# Reviewing a minibinder against an Actinomycetota polyketide cyclase

The binder covers a greasy patch rimmed with arginines on its target, a polyketide cyclase / dehydrase and lipid transport protein from Actinomycetota. One side of the patch is helical, and the other is made of loops and strands. Every structure and binding effect described here is computed, and none is measured.

Target sequence: MTEIIKTCQIAAPPAQVWEQLAQFDSISTWAKGVDHSALITSEASGIGAARRIQAGRLALIETVTVWEPEQELEYSIQGLPPLVKSVSNHWRLESVGGATGVSLTTSIDPGPSPRGKIAARILGLILGRASQRMLVGLDAIVMSTAKGTPKS

Starting binder, 67 residues: VIASIAKLAAALVPDPDEREETKEFIEDLLEIFFGDDDDDDEEDLEELYRFNEEEEEEVEEVLEADQ

The predicted pose of the binder on its target:
Amino acid sequence: MTEIIKTCQIAAPPAQVWEQLAQFDSISTWAKGVDHSALITSEASGIGAARRIQAGRLALIETVTVWEPEQELEYSIQGLPPLVKSVSNHWRLESVGGATGVSLTTSIDPGPSPRGKIAARILGLILGRASQRMLVGLDAIVMSTAKGTPKS
Amino acid sequence: VIASIAKLAAALVPDPDEREETKEFIEDLLEIFFGDDDDDDEEDLEELYRFNEEEEEEVEEVLEADQ
Repeated sequence: MTEIIKTCQIAAPPAQVWEQLAQFDSISTWAKGVDHSALITSEASGIGAARRIQAGRLALIETVTVWEPEQELEYSIQGLPPLVKSVSNHWRLESVGGATGVSLTTSIDPGPSPRGKIAARILGLILGRASQRMLVGLDAIVMSTAKGTPKS
Repeated sequence: VIASIAKLAAALVPDPDEREETKEFIEDLLEIFFGDDDDDDEEDLEELYRFNEEEEEEVEEVLEADQ
């Protein structure tokens, strides 16, 4: 199991951060590298909701496996080469004095083969960079939205 | 160096028909996340070079073991 953890702190409460994550079909508006995103299920939120991600020529399917409002979002990622058993992203939000500590953990199960172990390292390098950039994008859109919203 | 890393990933795919698709997939990911024009990417390119050199031999060993 390969895990890549990236963290940031966003100067907004978890509810405001969650509002962006919960718009599952709209990840392309804030995640760098995502050109298009759209739901492929009738459900727009909650476990079982799925989205298609377009990044350049790439198409990935992300299906929600954990949906805990203002706390956790987890989804599995499909459409990757068949070199690893599974890949998932897990988001955790923690309230920190009126701000939010955000953790994005990418978990790569290499499966039983030695080929999978190397593939997981390659994907881990790439997906770790992707996670870092996603956190930057999330912070930016949350902060731009929060500035326009009265807090009290 | 991006093409070299993509070739390593493709070599790990047992099915030859899927190797070209895998190579293109990894190249696209690397271009998206490491091919940005920002000035801070020089260290990332050095990381890719070191990764490629270190993993190339290990990939060959794994492929031979899987024969």

The target's helical side exposes I118, I122, L125 and I126, flanked by R115, R121, R129 and R133. Its L58, P81 and L83 extend the nonpolar surface toward R57. The binder has three helices: the first supplies L12, the second lays F25 and L29 across the patch, and the third follows the target helix with F51 and several acidic residues. Each trial is compared with the incumbent, the best design so far.

## The target helix and its arginines

Trial 1 combines L12V, D44W and E58W, and the variant is predicted to bind less strongly than the starting design. Binder L12 normally rests against target R115, I118 and A119, while D44 and E58 form salt bridges to target R129 and R121. Tryptophan cannot replace those charge pairs, but the variant has no reliable pose to show what happens.

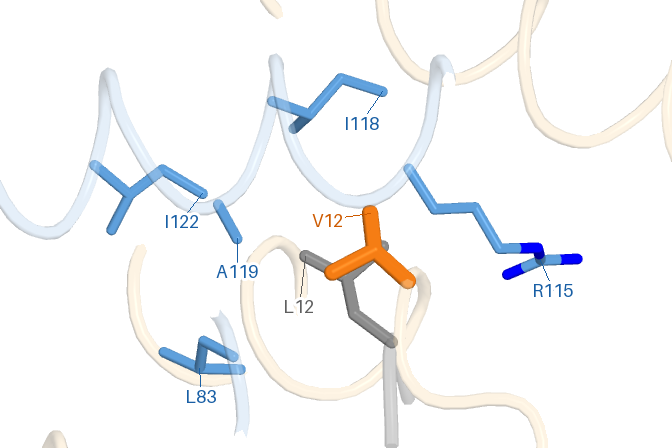
L12V beside target R115, I118 and A119, with the old side chain gray, the new one orange and target residues blue. The close-ups each come from a single predicted structure, whose polar contacts are dashed; the text goes by what most predictions agree on, which may be fewer bonds.

Trial 2 assesses L12V, E24W, L30E and E47W, and predicted binding is far weaker. Again the binder cannot be placed with confidence. Plausible costs include removing E24's salt bridge to target R57 and putting a charge where L30 meets the nonpolar target I126.

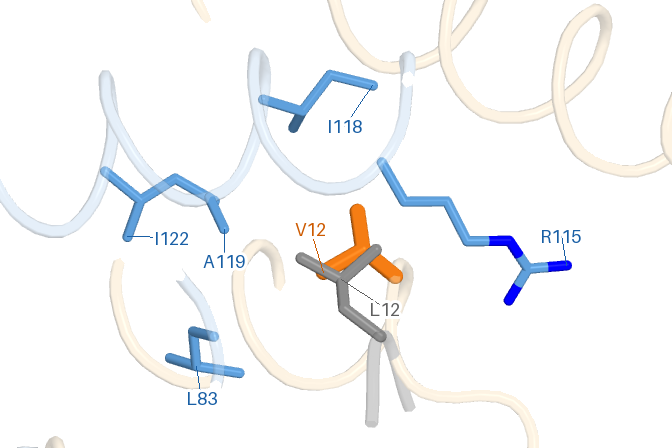
L12V among target L83, R115, I118, A119 and I122.

Trial 3 makes A10G, P14K, F33N and F34Y, which strengthen modelled binding. Binder K14, in a loop, lies against target R115 despite their like charges, and position 10 still has no steady contact. N33 keeps the phenylalanine's contacts with target R129 and A130, while Y34 keeps R129 but leaves L125. More polar side chains may suit this charged rim, though no swap is isolated. All four carry forward.

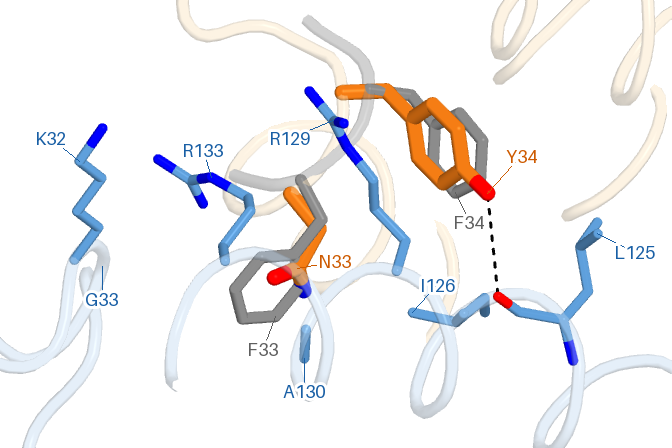
F33N and F34Y near target L125, R129, A130 and R133.

In trial 4, D41Q and D66E leave the predicted hold tighter. Binder position 41 gives up a marginal touch on target R129, E66 preserves the salt bridge to target R115, and E55 settles against target R121. These small shifts do not clearly explain the gain. Both swaps are kept.

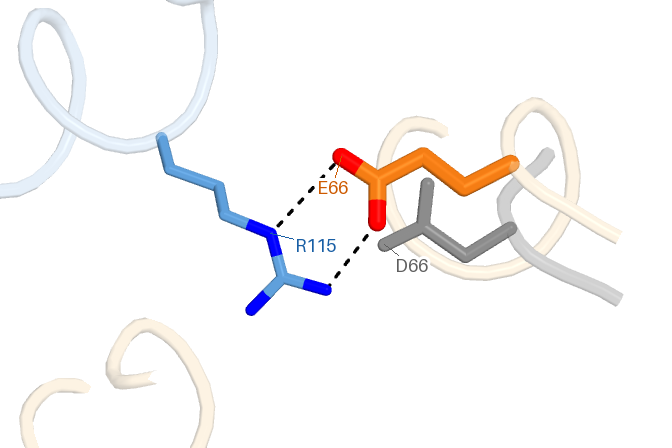
D66E beside target R115.

## The central patch and its borders

Trial 5 brings I26F, I32V and L63N, and the variant is expected to bind less strongly than the incumbent. In the binder's second helix, F26 trades target L83 for I122 and L123, and T22 also loses L83. V32 retains the isoleucine's contacts, and N63 gains a hydrogen bond to target R115. The bulky ring may disturb the fit against the target loop.

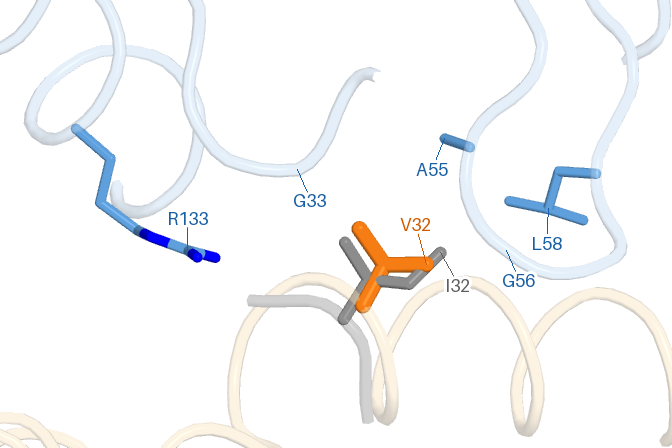
I32V near target G33, A55 and R133.

Trial 6 tests L12I, I26A and D44F, whose computed binding is far weaker. No dependable pose emerges. In the incumbent, I26 spans target L83 and I126, a reach alanine probably lacks. The other swaps reshape the side chain facing target I118 and A119 and remove a charge partner of target R129.

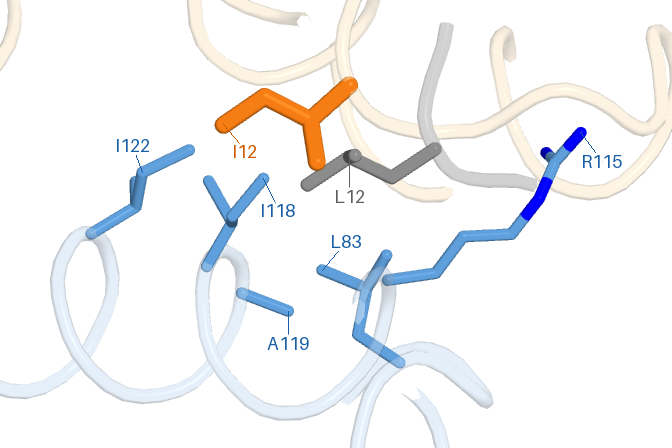
L12I near target R115, I118 and A119, with the variant laid onto the earlier design's pose.

Trial 7 introduces T22F, N33Y, D44H and V59L, which greatly weaken predicted binding. Binder F22 adds target A119 to its contacts, but Y33 loses the asparagine's packing against target I126 and R129 and its side-chain hydrogen bond to R133. H44 turns the R129 salt bridge into a hydrogen bond, and L59 only grazes target I118. Larger side chains seem to fit poorly in this combination.

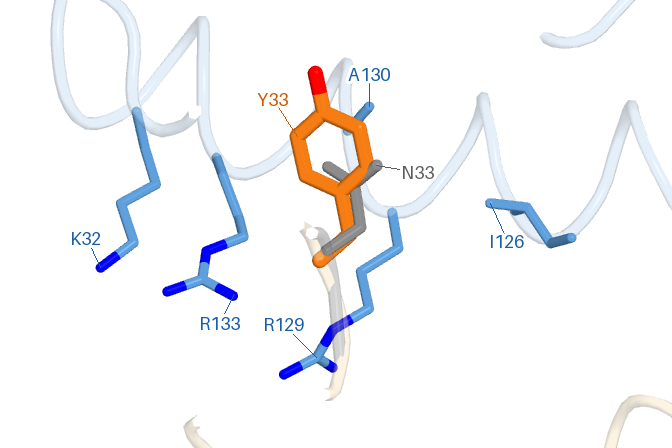
N33Y among target I126, R129, A130 and R133.

In trial 8, D28N and E47R leave the modelled hold looser. Binder N28 stays against target L58 but loses the salt bridge to R57, and R47 touches target L125 as the glutamate does. Together the swaps make the binder less negative, which may reduce its attraction to this arginine-rich surface.

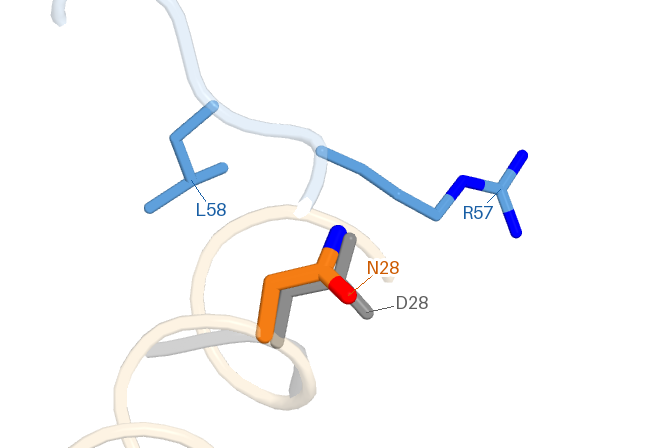
D28N beside target R57 and L58.

Trial 9 combines L8I, L48I and E58I, and the variant is predicted to bind less strongly. Binder position 8 stays peripheral, while I48 gains contact with target I122 and L125. I58 keeps target I118 but forfeits the salt bridge to R121, and L12 loses its backbone hydrogen bond to target R115. The added packing apparently fails to repay these polar losses.

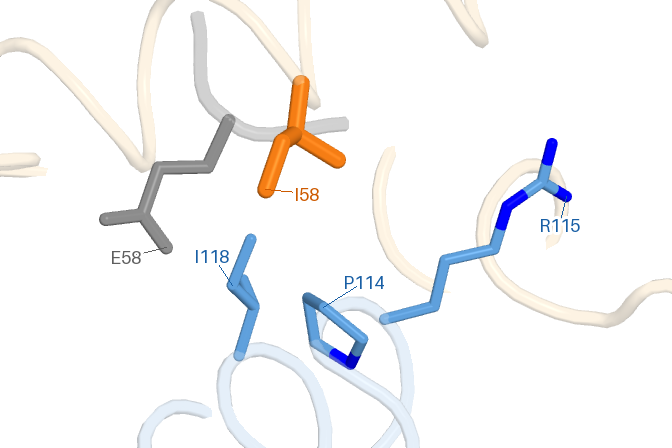
E58I near target P114, R115 and I118, with the old binder laid onto the new pose.

Trial 10 examines I26F and L63N, and computed binding is far weaker than the incumbent's. As in trial 5, binder positions 22 and 26 both leave target L83, and N63 bonds to target R115. Here N33 also loses its hydrogen bond to target R133. The two variants differ only by I32V, so that swap appears to soften the damage done by this pair.

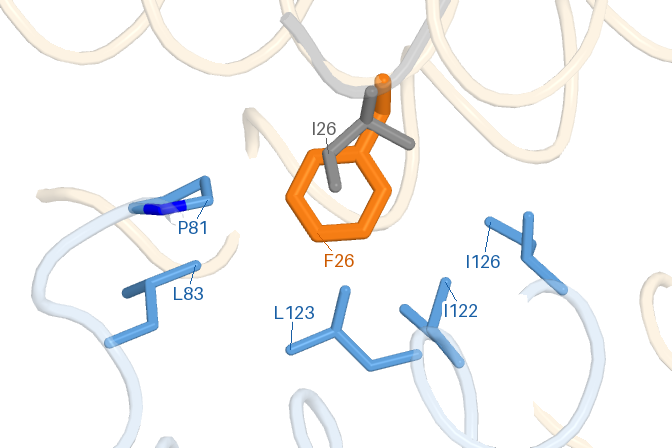
I26F among target L83, I122, L123 and I126.

## The flank around target R121 and L125

Trial 11 makes D44N, E55V and E66D, which strengthen predicted binding. Binder N44 and V55 give up salt bridges to target R129 and R121 and make only glancing contact. However, binder E54 takes over the pairing with R121, and the restored D66 still pairs with target R115. That handover may cushion the loss, but the contacts do not explain a net gain. This variant becomes the incumbent.

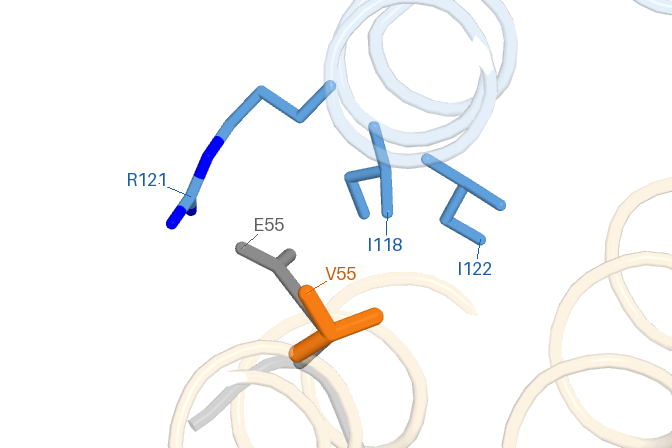
E55V near target I118, R121 and I122.

In trial 12, F25N, D28Y, F51Y and E58D leave the expected hold much looser. Binder F25 covers target L58, G79, L80 and P81, whereas N25 reaches only L58. Y28 drops the salt bridge to target R57, D58 keeps the glutamate's contacts, and Y51 adds hydrogen bonds to the target backbone at R121 and I122. Losing the F25 ring is a likely cost, though not an isolated one.

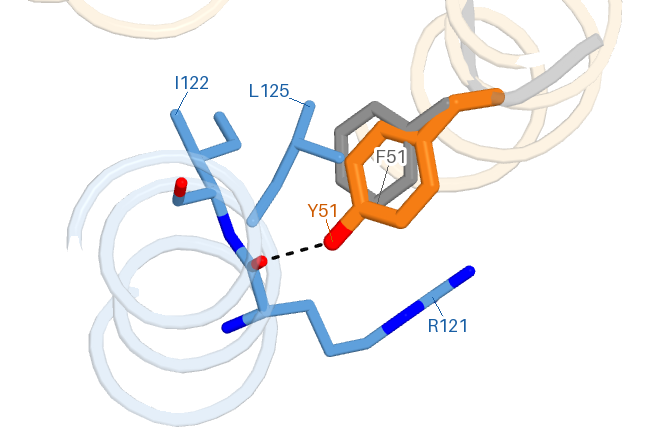
F51Y beside target R121, I122 and L125.

Trial 13 pairs E47V with F51Y, and the variant is predicted to bind far less strongly. Binder V47 nearly loses target L125, while Y51 makes the same backbone hydrogen bonds as before. Both Y51 variants fare badly, suggesting that taking a hydroxyl out of water here costs more than its bonds return, although E47V may contribute.

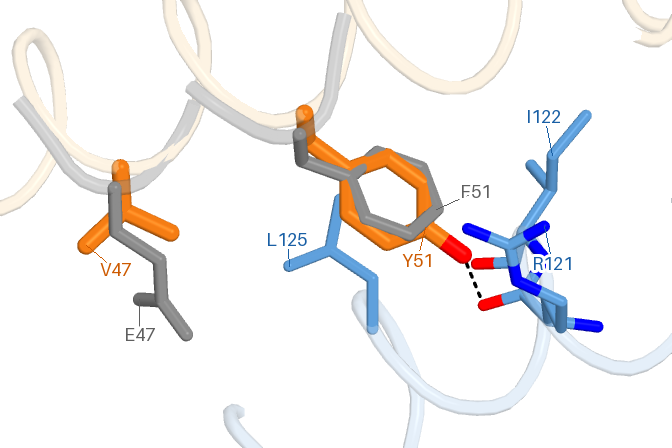
F51Y and E47V near target R121, I122 and L125.

## The target's loops and the neighbouring helix face

Trial 14 assesses L30M, I32P, N33Y and F51L, and modelled binding is weaker. Binder M30 keeps target I126, but P32 loses target G33 and A55, Y33 exchanges a hydrogen bond to target R133 for packing, and L51 leaves target R121. Proline may distort the end of the second helix, which would fit binder I26 losing both target L83 and I126.

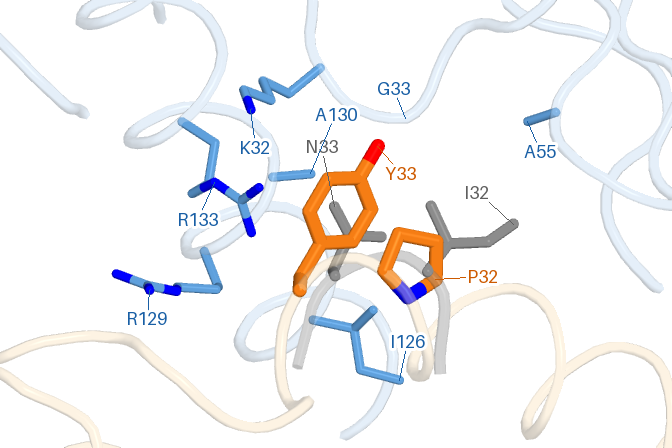
N33Y and I32P near target G33, A55, R129 and R133.

Trial 15 introduces A9V, I32K and D66Q, which sharply weaken computed binding. Binder V9 gains target L83, and K32 adds a salt bridge to target D35, while Q66 reduces the salt bridge with target R115 to a hydrogen bond. The contacts alone do not account for so large a drop. As in trial 8, a shift toward positive charge may matter.

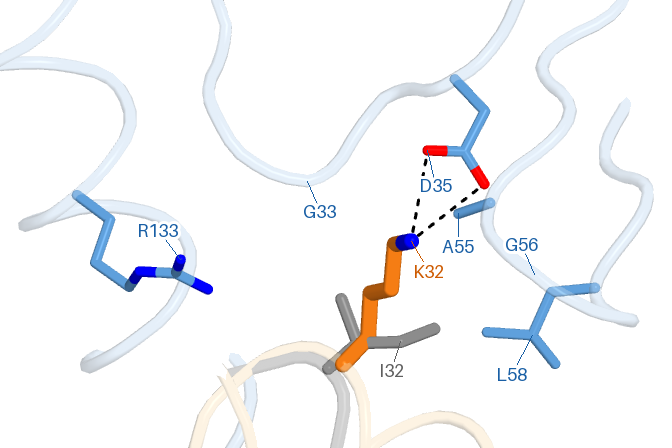
I32K near target G33, D35, A55 and R133.

In trial 16, L12Q, V13M and N44Y leave the predicted hold far looser. Binder Q12 loses target A119 and the backbone hydrogen bond to R115, although M13 adds target P82 and Y44 lies against target R129. A polar amide in the leucine's largely nonpolar seat is a plausible cause.

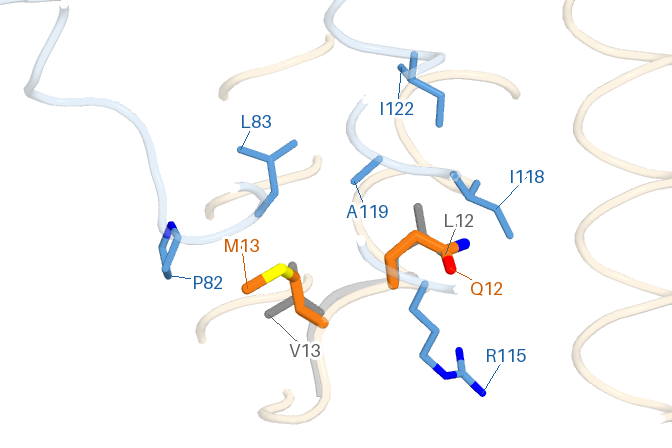
L12Q and V13M near target P82, L83, R115 and A119.

Trial 17 combines D28N, N44A and F51L, and the variant is predicted to bind more strongly than the incumbent. Binder N28 hydrogen-bonds to target R57 in place of the salt bridge, A44 sits against target R129, and L51 keeps target I122 and L125 while releasing R121. Binder F25 and I32 gain target L60 and L58, respectively, hinting at a closer fit on the strand side. D28N and F51L also occur in losing variants, so neither can be called helpful alone. All three swaps are kept.

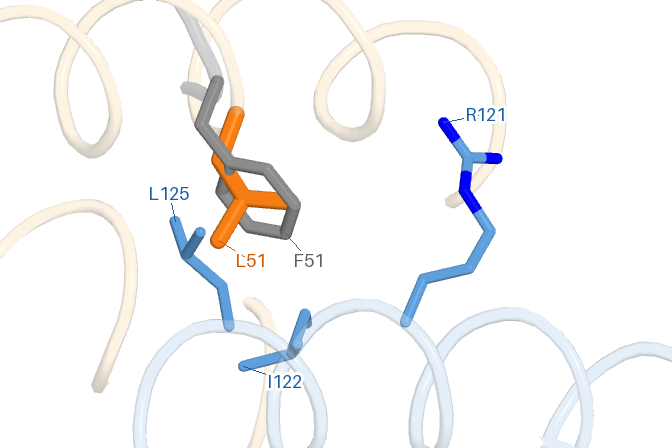
F51L beside target R121, I122 and L125.

## What this surface asks of a binder

The trial 17 design is the best overall, with far stronger predicted binding than the start. Its net changes are A10G, P14K, D28N, F33N, F34Y, D41Q, D44A, F51L and E55V.

Final sequence: VIASIAKLAGALVKDPDEREETKEFIENLLEINYGDDDDDQEEALEELYRLNEEVEEEVEEVLEADQ

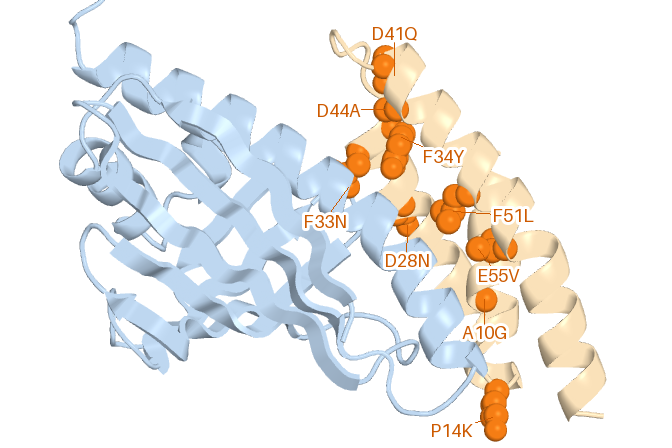
The final complex, with the target pale blue, the binder pale orange and side chains that differ from the start as orange spheres.

The predictions favor a nonpolar centre with closely fitted shapes. On the binder, that means leucine at 12 against target I118 and A119, phenylalanine at 25 over target L58 and P81, and isoleucine at 26 against target L83. Binder L29 and L30 cover target I126, I32 meets target G33 and A55, and leucine or phenylalanine at 51 covers target I122 and L125.

Around that centre, they favor acidic or neutral polar partners for the target's arginines: binder D66 for R115, E54 and E58 for R121, the D36, D38 and D40 loop for R129 and R133, N33 for R133, and aspartate or asparagine at 28 for R57. Not every salt bridge is needed, since the best design has alanine at 44 and valine at 55.

They disfavor combinations that replace binder L12, F25, I26 or E47, put tyrosine at 33 or 51, put an aromatic ring at 44, or put proline or lysine at 32. Because the swaps come in groups, these are leads about single positions rather than firm rules, and an added contact is not enough to expect tighter binding.